Side-chain changes in a minibinder against an MmcQ/YjbR family protein

The target is an MmcQ/YjbR family DNA-binding protein from the Terrabacteria group, possibly a single domain of it: MAVTLEDVRAVALAFPETVEAPSGYGFGPTWRTRNGMFAWQRTPTEADLTQLSEQGRSWPDGDAIAVRTDGLDEKAALLETFPGVFFTIPHFEGWSSVLVRLDAIDATHLGEVLTDSWLLKAPKRVAAAWLAAHPER

The starting binder has 67 residues: MLNEQEIMRIKRHAKVYERYAKRQKKYGKKFSKLVKEAKKYVKEKDYEKALKILKELREIVKKNYRR

Structure prediction before any mutation:
Amino acid sequence: MAVTLEDVRAVALAFPETVEAPSGYGFGPTWRTRNGMFAWQRTPTEADLTQLSEQGRSWPDGDAIAVRTDGLDEKAALLETFPGVFFTIPHFEGWSSVLVRLDAIDATHLGEVLTDSWLLKAPKRVAAAWLAAHPER
Amino acid sequence: MLNEQEIMRIKRHAKVYERYAKRQKKYGKKFSKLVKEAKKYVKEKDYEKALKILKELREIVKKNYRR
Repeated sequence: MAVTLEDVRAVALAFPETVEAPSGYGFGPTWRTRNGMFAWQRTPTEADLTQLSEQGRSWPDGDAIAVRTDGLDEKAALLETFPGVFFTIPHFEGWSSVLVRLDAIDATHLGEVLTDSWLLKAPKRVAAAWLAAHPER
Repeated sequence: MLNEQEIMRIKRHAKVYERYAKRQKKYGKKFSKLVKEAKKYVKEKDYEKALKILKELREIVKKNYRR
């Protein structure tokens, strides 16, 4: 079943040492550790819409968030494996981050991509403790 | 015949699926065995055999998220 921004918020804030803060660009909530953002709501800017239109593309319907990936290889693999769930935009070129359509991802997959992104930004001691507490992961 | 871009995609997917097998217990023994075989064929540069296995792995991954 599709998920909402409230579902994202609930999952993100359950991670240790994680806070929500507004975007400096007005996109909506961000979720971060001391090492930076691991998830954030993203809405299109006029530049994004122009650049997508030049490619014959549009911003997908519904809410979207961005998450970090483990390098550009994972980004490309997610885009290739789940093209209806993940997308990218010219502004994200070269970034190890991918956009997620909340209307298309289910709760299990959302939890996994949020966990993977959080692990990339969690301090190593915190991540190790979390992994020890979640052996089934 | 597989071109350079297709070979890079094969190597990428093998690496990603190996991480999935190591990090997530929901993928059981069959998935881990297939990952090991795909990695073996990538090392041997038998990319057509690797691709066949990676397509099977892709379907397993898709099933775990889509009913």

Binder helix 1 lies along an acidic target helix carrying D73, E74, A77 and E80. Binder helix 3 meets target T81, F82, H109 and E112, and a binder loop reaches target E112 and R137. All structures and binding effects here are model predictions, and experiments might show otherwise. Each step changes the baseline, the best design so far, and is compared with it.

Step 1 changes H to L at position 13 and Y to W at position 20, both in helix 1. H13 touches target A77 and hydrogen-bonds to E80, while Y20 only grazes target E74 and L78. The pair is predicted to boost binding greatly and becomes the baseline. L13 keeps the A77 contact, and W20 rests on A77 and L78 and hydrogen-bonds to E74. Binder Y17 gains a hydrogen bond to target T81. The larger indole probably fills space that tyrosine leaves open, though either change may contribute.

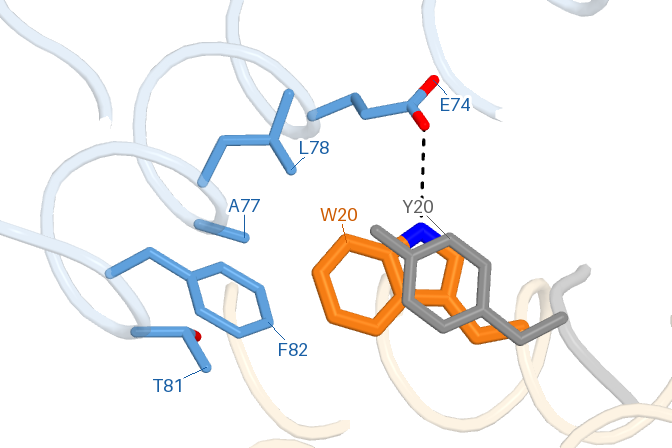
Y to W at position 20 near target E74, A77 and L78, with the old side chain gray, the new one orange and target residues blue. Each close-up shows one of several predicted models, with close polar atoms joined by dashes; the description keeps to bonds found in a majority of the models.

Step 2 changes L to H at position 13, K to R at position 25 and R to K at position 66. L13 touches target A77, loop residue K25 lies against target E136 and R137, and R66 brushes target D106. Predicted binding diminishes. H13 regains its bond to E80, and R25 forms salt bridges with target E112 and D116 but sits near the positive R137. Repulsion or the loss of leucine may outweigh these gains.

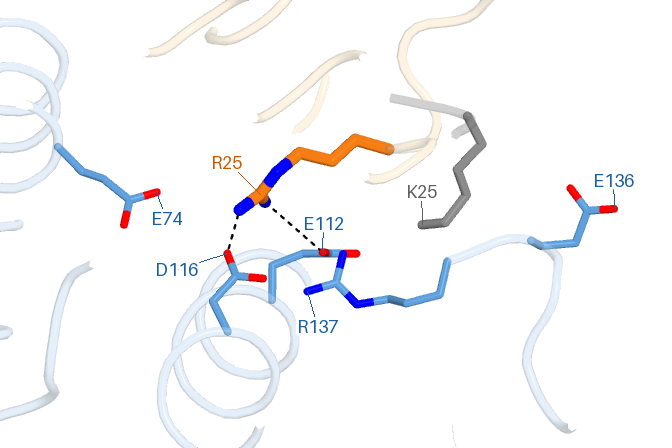
K to R at position 25 near target E112, D116 and R137.

Step 3 changes W to Y at position 20, Q to W at position 24 and Y to F at position 65. W20 covers target A77 and L78, Q24 touches target R137, and Y65 lies on target F82 and H109 and hydrogen-bonds to E112. The set is predicted to be very harmful. W24 and F65 both find contacts around E112, but Y20 hardly reaches the target, making the missing indole a likely cause.

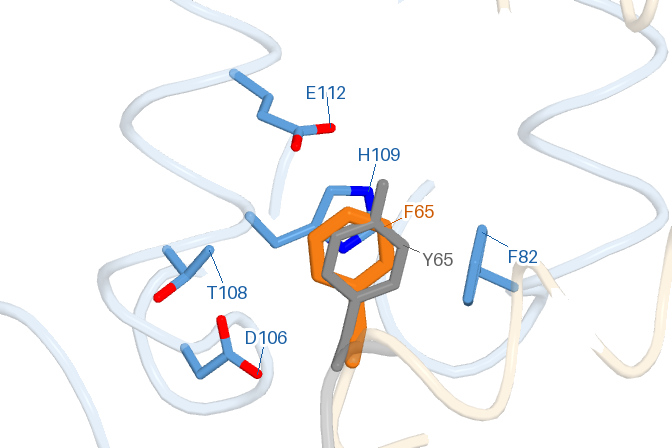
Y to F at position 65 near target F82, H109 and E112.

Step 4 changes V to A at position 16 and R to Q at position 19. V16 sits against target D73, E74 and A77, while R19 skims target D70 and E74. Predicted binding diminishes sharply, and the variant has no reliable placement. Alanine may leave a gap, and glutamine removes a positive charge beside acidic residues.

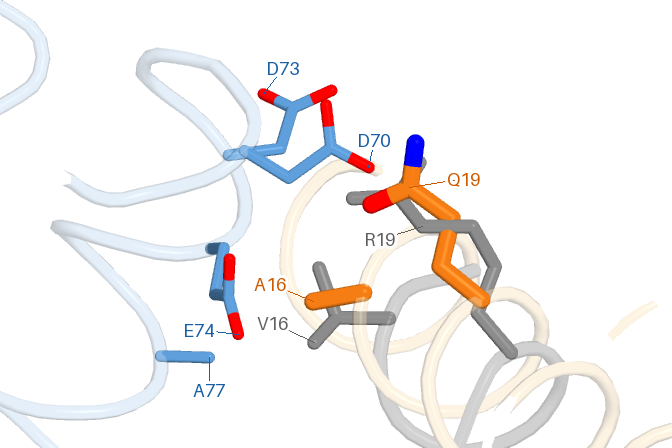
V to A at position 16 and R to Q at position 19 near target D70, D73, E74 and A77.

Step 5 changes V to L at position 61 and Y to F at position 65, both in helix 3. V61 touches target T81 and F82, and Y65 lies on F82 and bonds to target E112. A large boost in binding is predicted, and both changes enter the baseline. L61 keeps the same partners, while F65 loses the hydrogen bond and extends its contacts to target D106 and T108. A snugger nonpolar fit around F82 is a plausible reason.

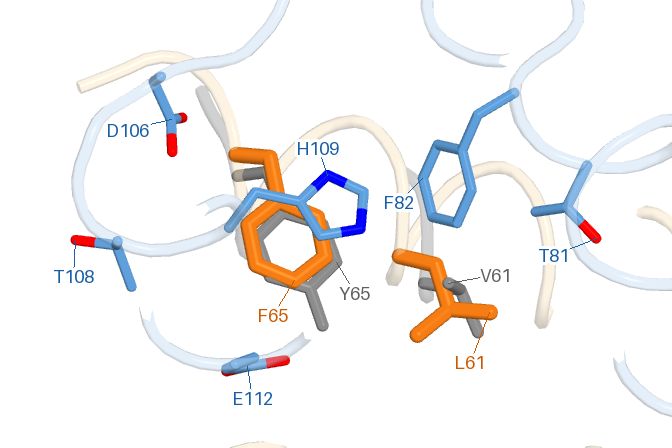
V to L at position 61 and Y to F at position 65 near target T81, F82 and E112.

Step 6 changes R to K at position 19, W to Y at position 20 and Q to W at position 24. R19 now binds target D70, W20 spans target E74, A77, L78 and F82, and Q24 touches target E112. Together these are predicted to diminish binding greatly. The binder shifts, Y20 bonds to target H109, and binder K15 and V16 leave target D73. The original residues probably help hold helix 1 in register.

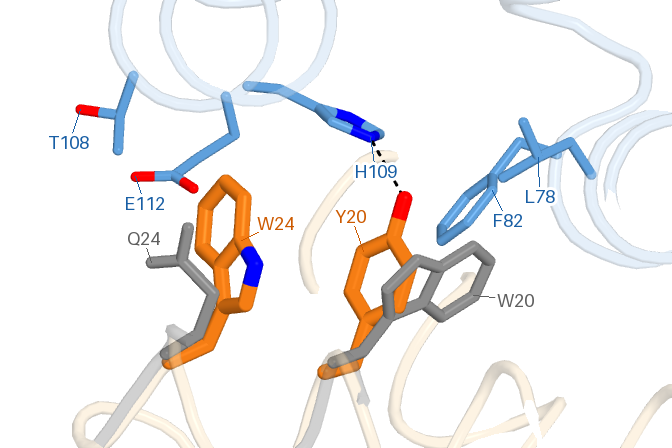
W to Y at position 20 and Q to W at position 24, superposed near target L78, F82, H109 and E112.

Step 7 changes W to F at position 20 and Q to P at position 24, replacing the indole on target E74, A77, L78 and F82 and the glutamine on target E112. The prediction is that this is very harmful. F20 only grazes L78, and P24 has no lasting contact. Phenylalanine is smaller and cannot hydrogen-bond to E74, and proline may also distort the loop.

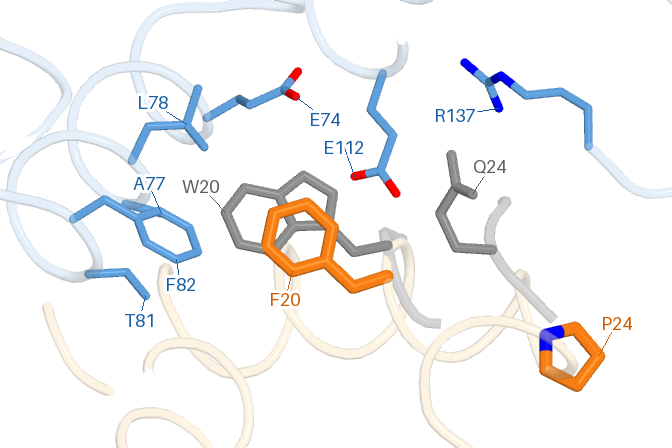
W to F at position 20 and Q to P at position 24 near target E74, L78 and E112.

Step 8 changes R to Q at position 12 and R to H at position 66. R12 rests on target D73 and A76, while R66 has only a glancing contact with target D106. Predicted binding diminishes steeply, with no dependable pose. Losing positive charge near an acidic surface may be responsible.

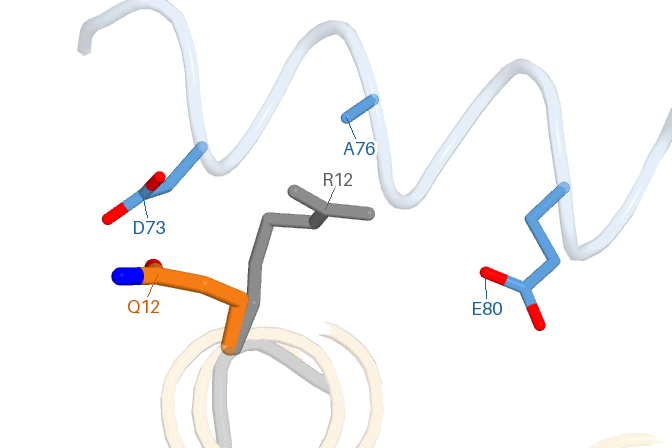
R to Q at position 12, overlaid on the baseline pose near target D73, A76 and E80.

Step 9 changes K to R at position 15 and R to T at position 19, which form salt bridges with target D73 and D70, respectively. The pair is predicted to be strongly harmful. The binder docks differently, with R15 by target D116 and R137 and T19 on target F82 and H109. The original salt bridges may help orient helix 1.

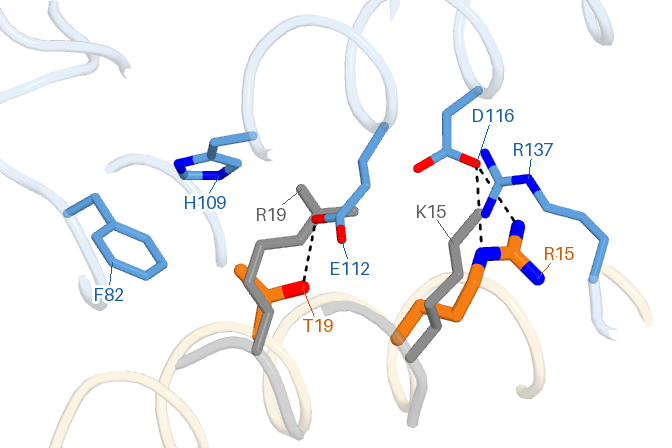
K to R at position 15 and R to T at position 19, superposed near target F82, H109, D116 and R137.

Step 10 changes L to F at position 13 and L to V at position 61. L13 touches target A77 and E80, and L61 touches target T81 and F82. This is predicted to diminish binding. F13 keeps its partners, but V61 no longer reaches T81, and binder Y17 loses its bond to that residue. Leucine's length may matter at position 61, or the ring may fit poorly at 13.

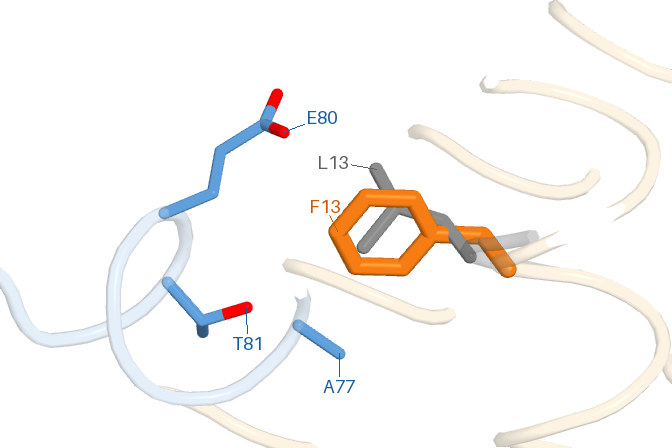
L to F at position 13 near target A77, E80 and T81.

Step 11 changes R to Y at position 12 and R to F at position 19, removing arginines that touch target D73 and A76, and target D70, respectively. The predicted effect is very harmful, and no pose is convincing. Neutral rings probably suit this acidic edge less well than flexible, positive side chains.

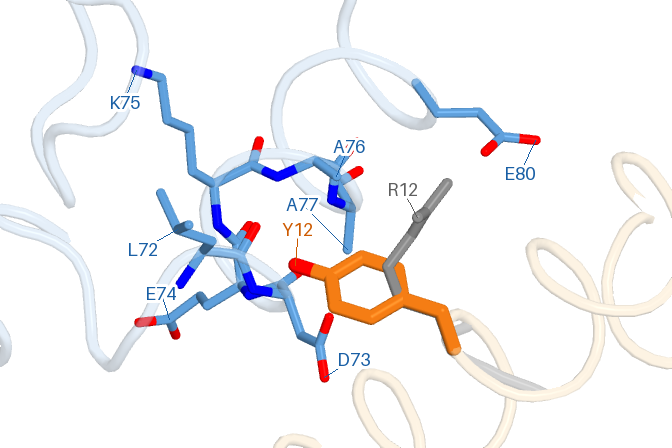
R to Y at position 12, overlaid on the baseline pose near target D73, A76 and E80.

Step 12 changes W to Y at position 20, Q to Y at position 24 and Y to L at position 27. W20 spans target E74, A77, L78 and F82, while Q24 and Y27 touch target E112, Y27 with a hydrogen bond. Binding is predicted to diminish greatly. Y24 gains a hydrogen bond to target D116, but Y20 retains only E74 and L27 loses contact. The lost packing probably dominates.

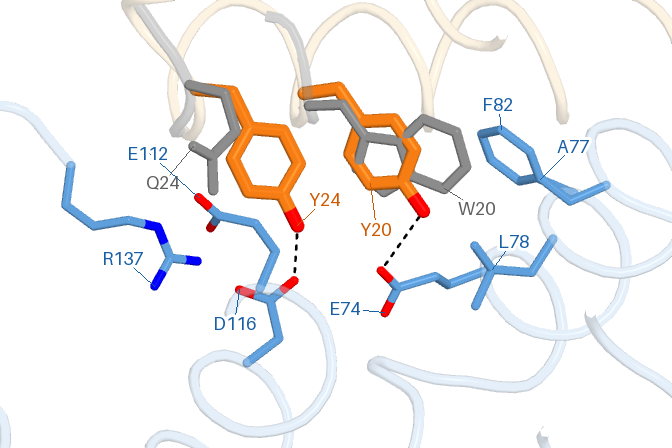
W to Y at position 20 and Q to Y at position 24 near target E74, L78, E112 and D116.

Step 13 changes Q to Y at position 24, K to Q at position 62 and K to T at position 63. Q24 touches target E112, K62 brushes target T81 and F82, and K63 has no stable contact. The set is predicted to be helpful and becomes the baseline. Y24 lies on E112 and hydrogen-bonds to target D116, while Q62 bonds to the T81 backbone and touches F82. Either could explain the gain, as T63 stays clear of the target.

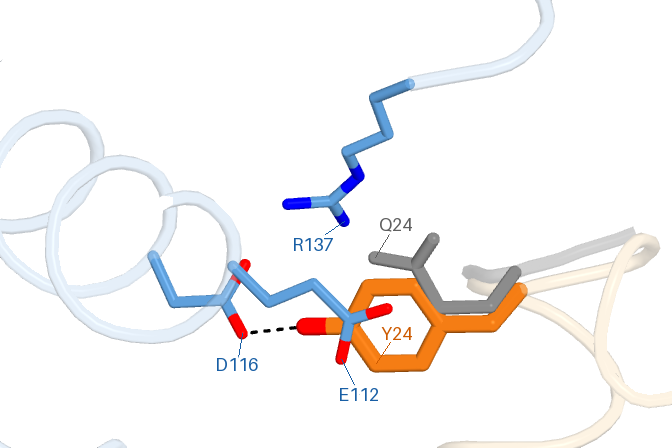
Q to Y at position 24 near target E112, D116 and R137.

Step 14 changes K to E at position 15 and Y to H at position 17. K15 pairs with target D73, and Y17 hydrogen-bonds to target T81. These changes are predicted to be very harmful. Neither new residue holds a contact. Glutamate is probably repelled by D73, and histidine may be too short to reach T81.

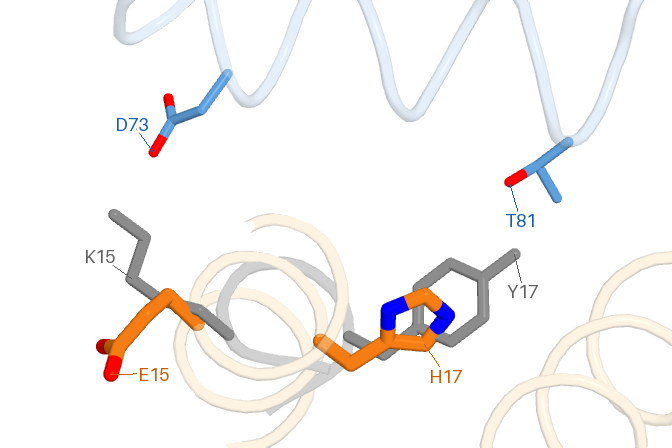
K to E at position 15 and Y to H at position 17 near target D73 and T81.

Step 15 changes L to I at position 2 and F to Y at position 65. L2 makes no regular contact, and F65 lies on target F82, D106, T108, H109 and E112. The pair is predicted to be harmless but no better, so the baseline stays. Y65 bonds to E112 while binder Y27 loses its bond there, perhaps an even trade. This suggests that L61 supplied much of the gain in step 5.

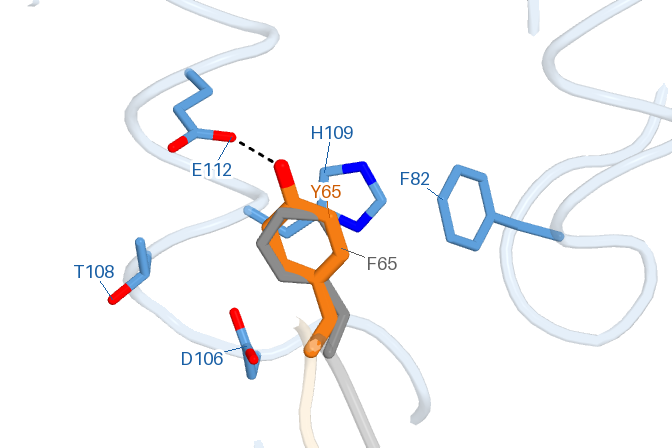
F to Y at position 65 near target F82, T108, H109 and E112.

Step 16 changes Y to Q at position 17 and R to Y at position 67. Y17 bonds to target T81, and the terminal R67 hydrogen-bonds to the backbone of target M1, D103, A104 and I105. Predicted binding diminishes severely, leaving no trustworthy pose. Either loss could matter, and tyrosine is unlikely to reproduce arginine's spread of hydrogen bonds.

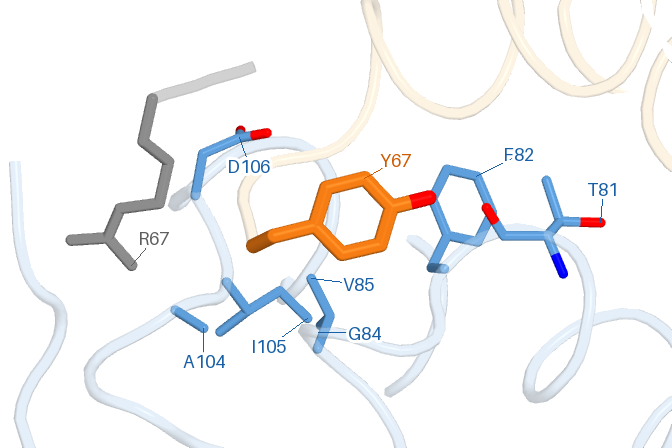
R to Y at position 67, overlaid on the baseline pose near target A104, I105 and D106.

The best design combines steps 1, 5 and 13, carrying L13, W20, Y24, L61, Q62, T63 and F65. Its modelled interface is confident, and it is predicted to bind far better than the start. Its sequence is: MLNEQEIMRIKRLAKVYERWAKRYKKYGKKFSKLVKEAKKYVKEKDYEKALKILKELREILQTNFRR

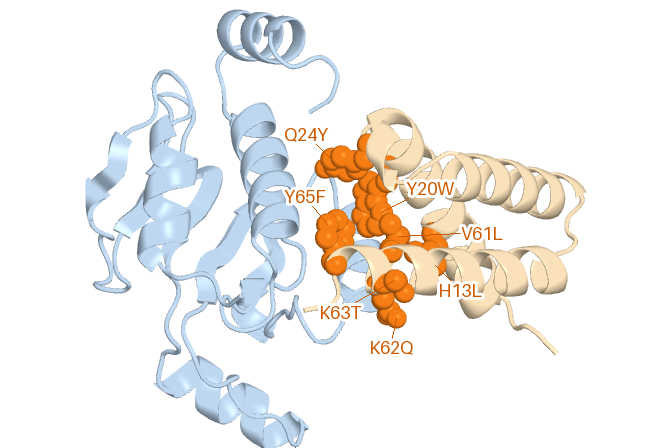
The final complex, with the target pale blue, the binder pale orange and side chains that differ from the start as orange spheres.

The predictions favor a nonpolar center on the binder: L13 and V16 against target A77, W20 across target E74, L78 and F82, and L61 with an aromatic residue at 65, either F or Y, around target F82. They favor positive side chains at binder positions 12, 15 and 19 along the acidic edge at target D70 and D73. Hydrogen bonds complete the modelled interface: binder Y17 and Q62 to target T81, Y24 to target D116, Y27 to target E112, and R67 to the target backbone around A104.

Because the changes came in groups, these individual roles are inferences. The predictions argue against smaller rings at binder position 20, shorter side chains at 16, 17 or 61, replacing R67, and neutral or acidic replacements along the positive edge of helix 1. Added salt bridges do not appear to make up for lost central packing.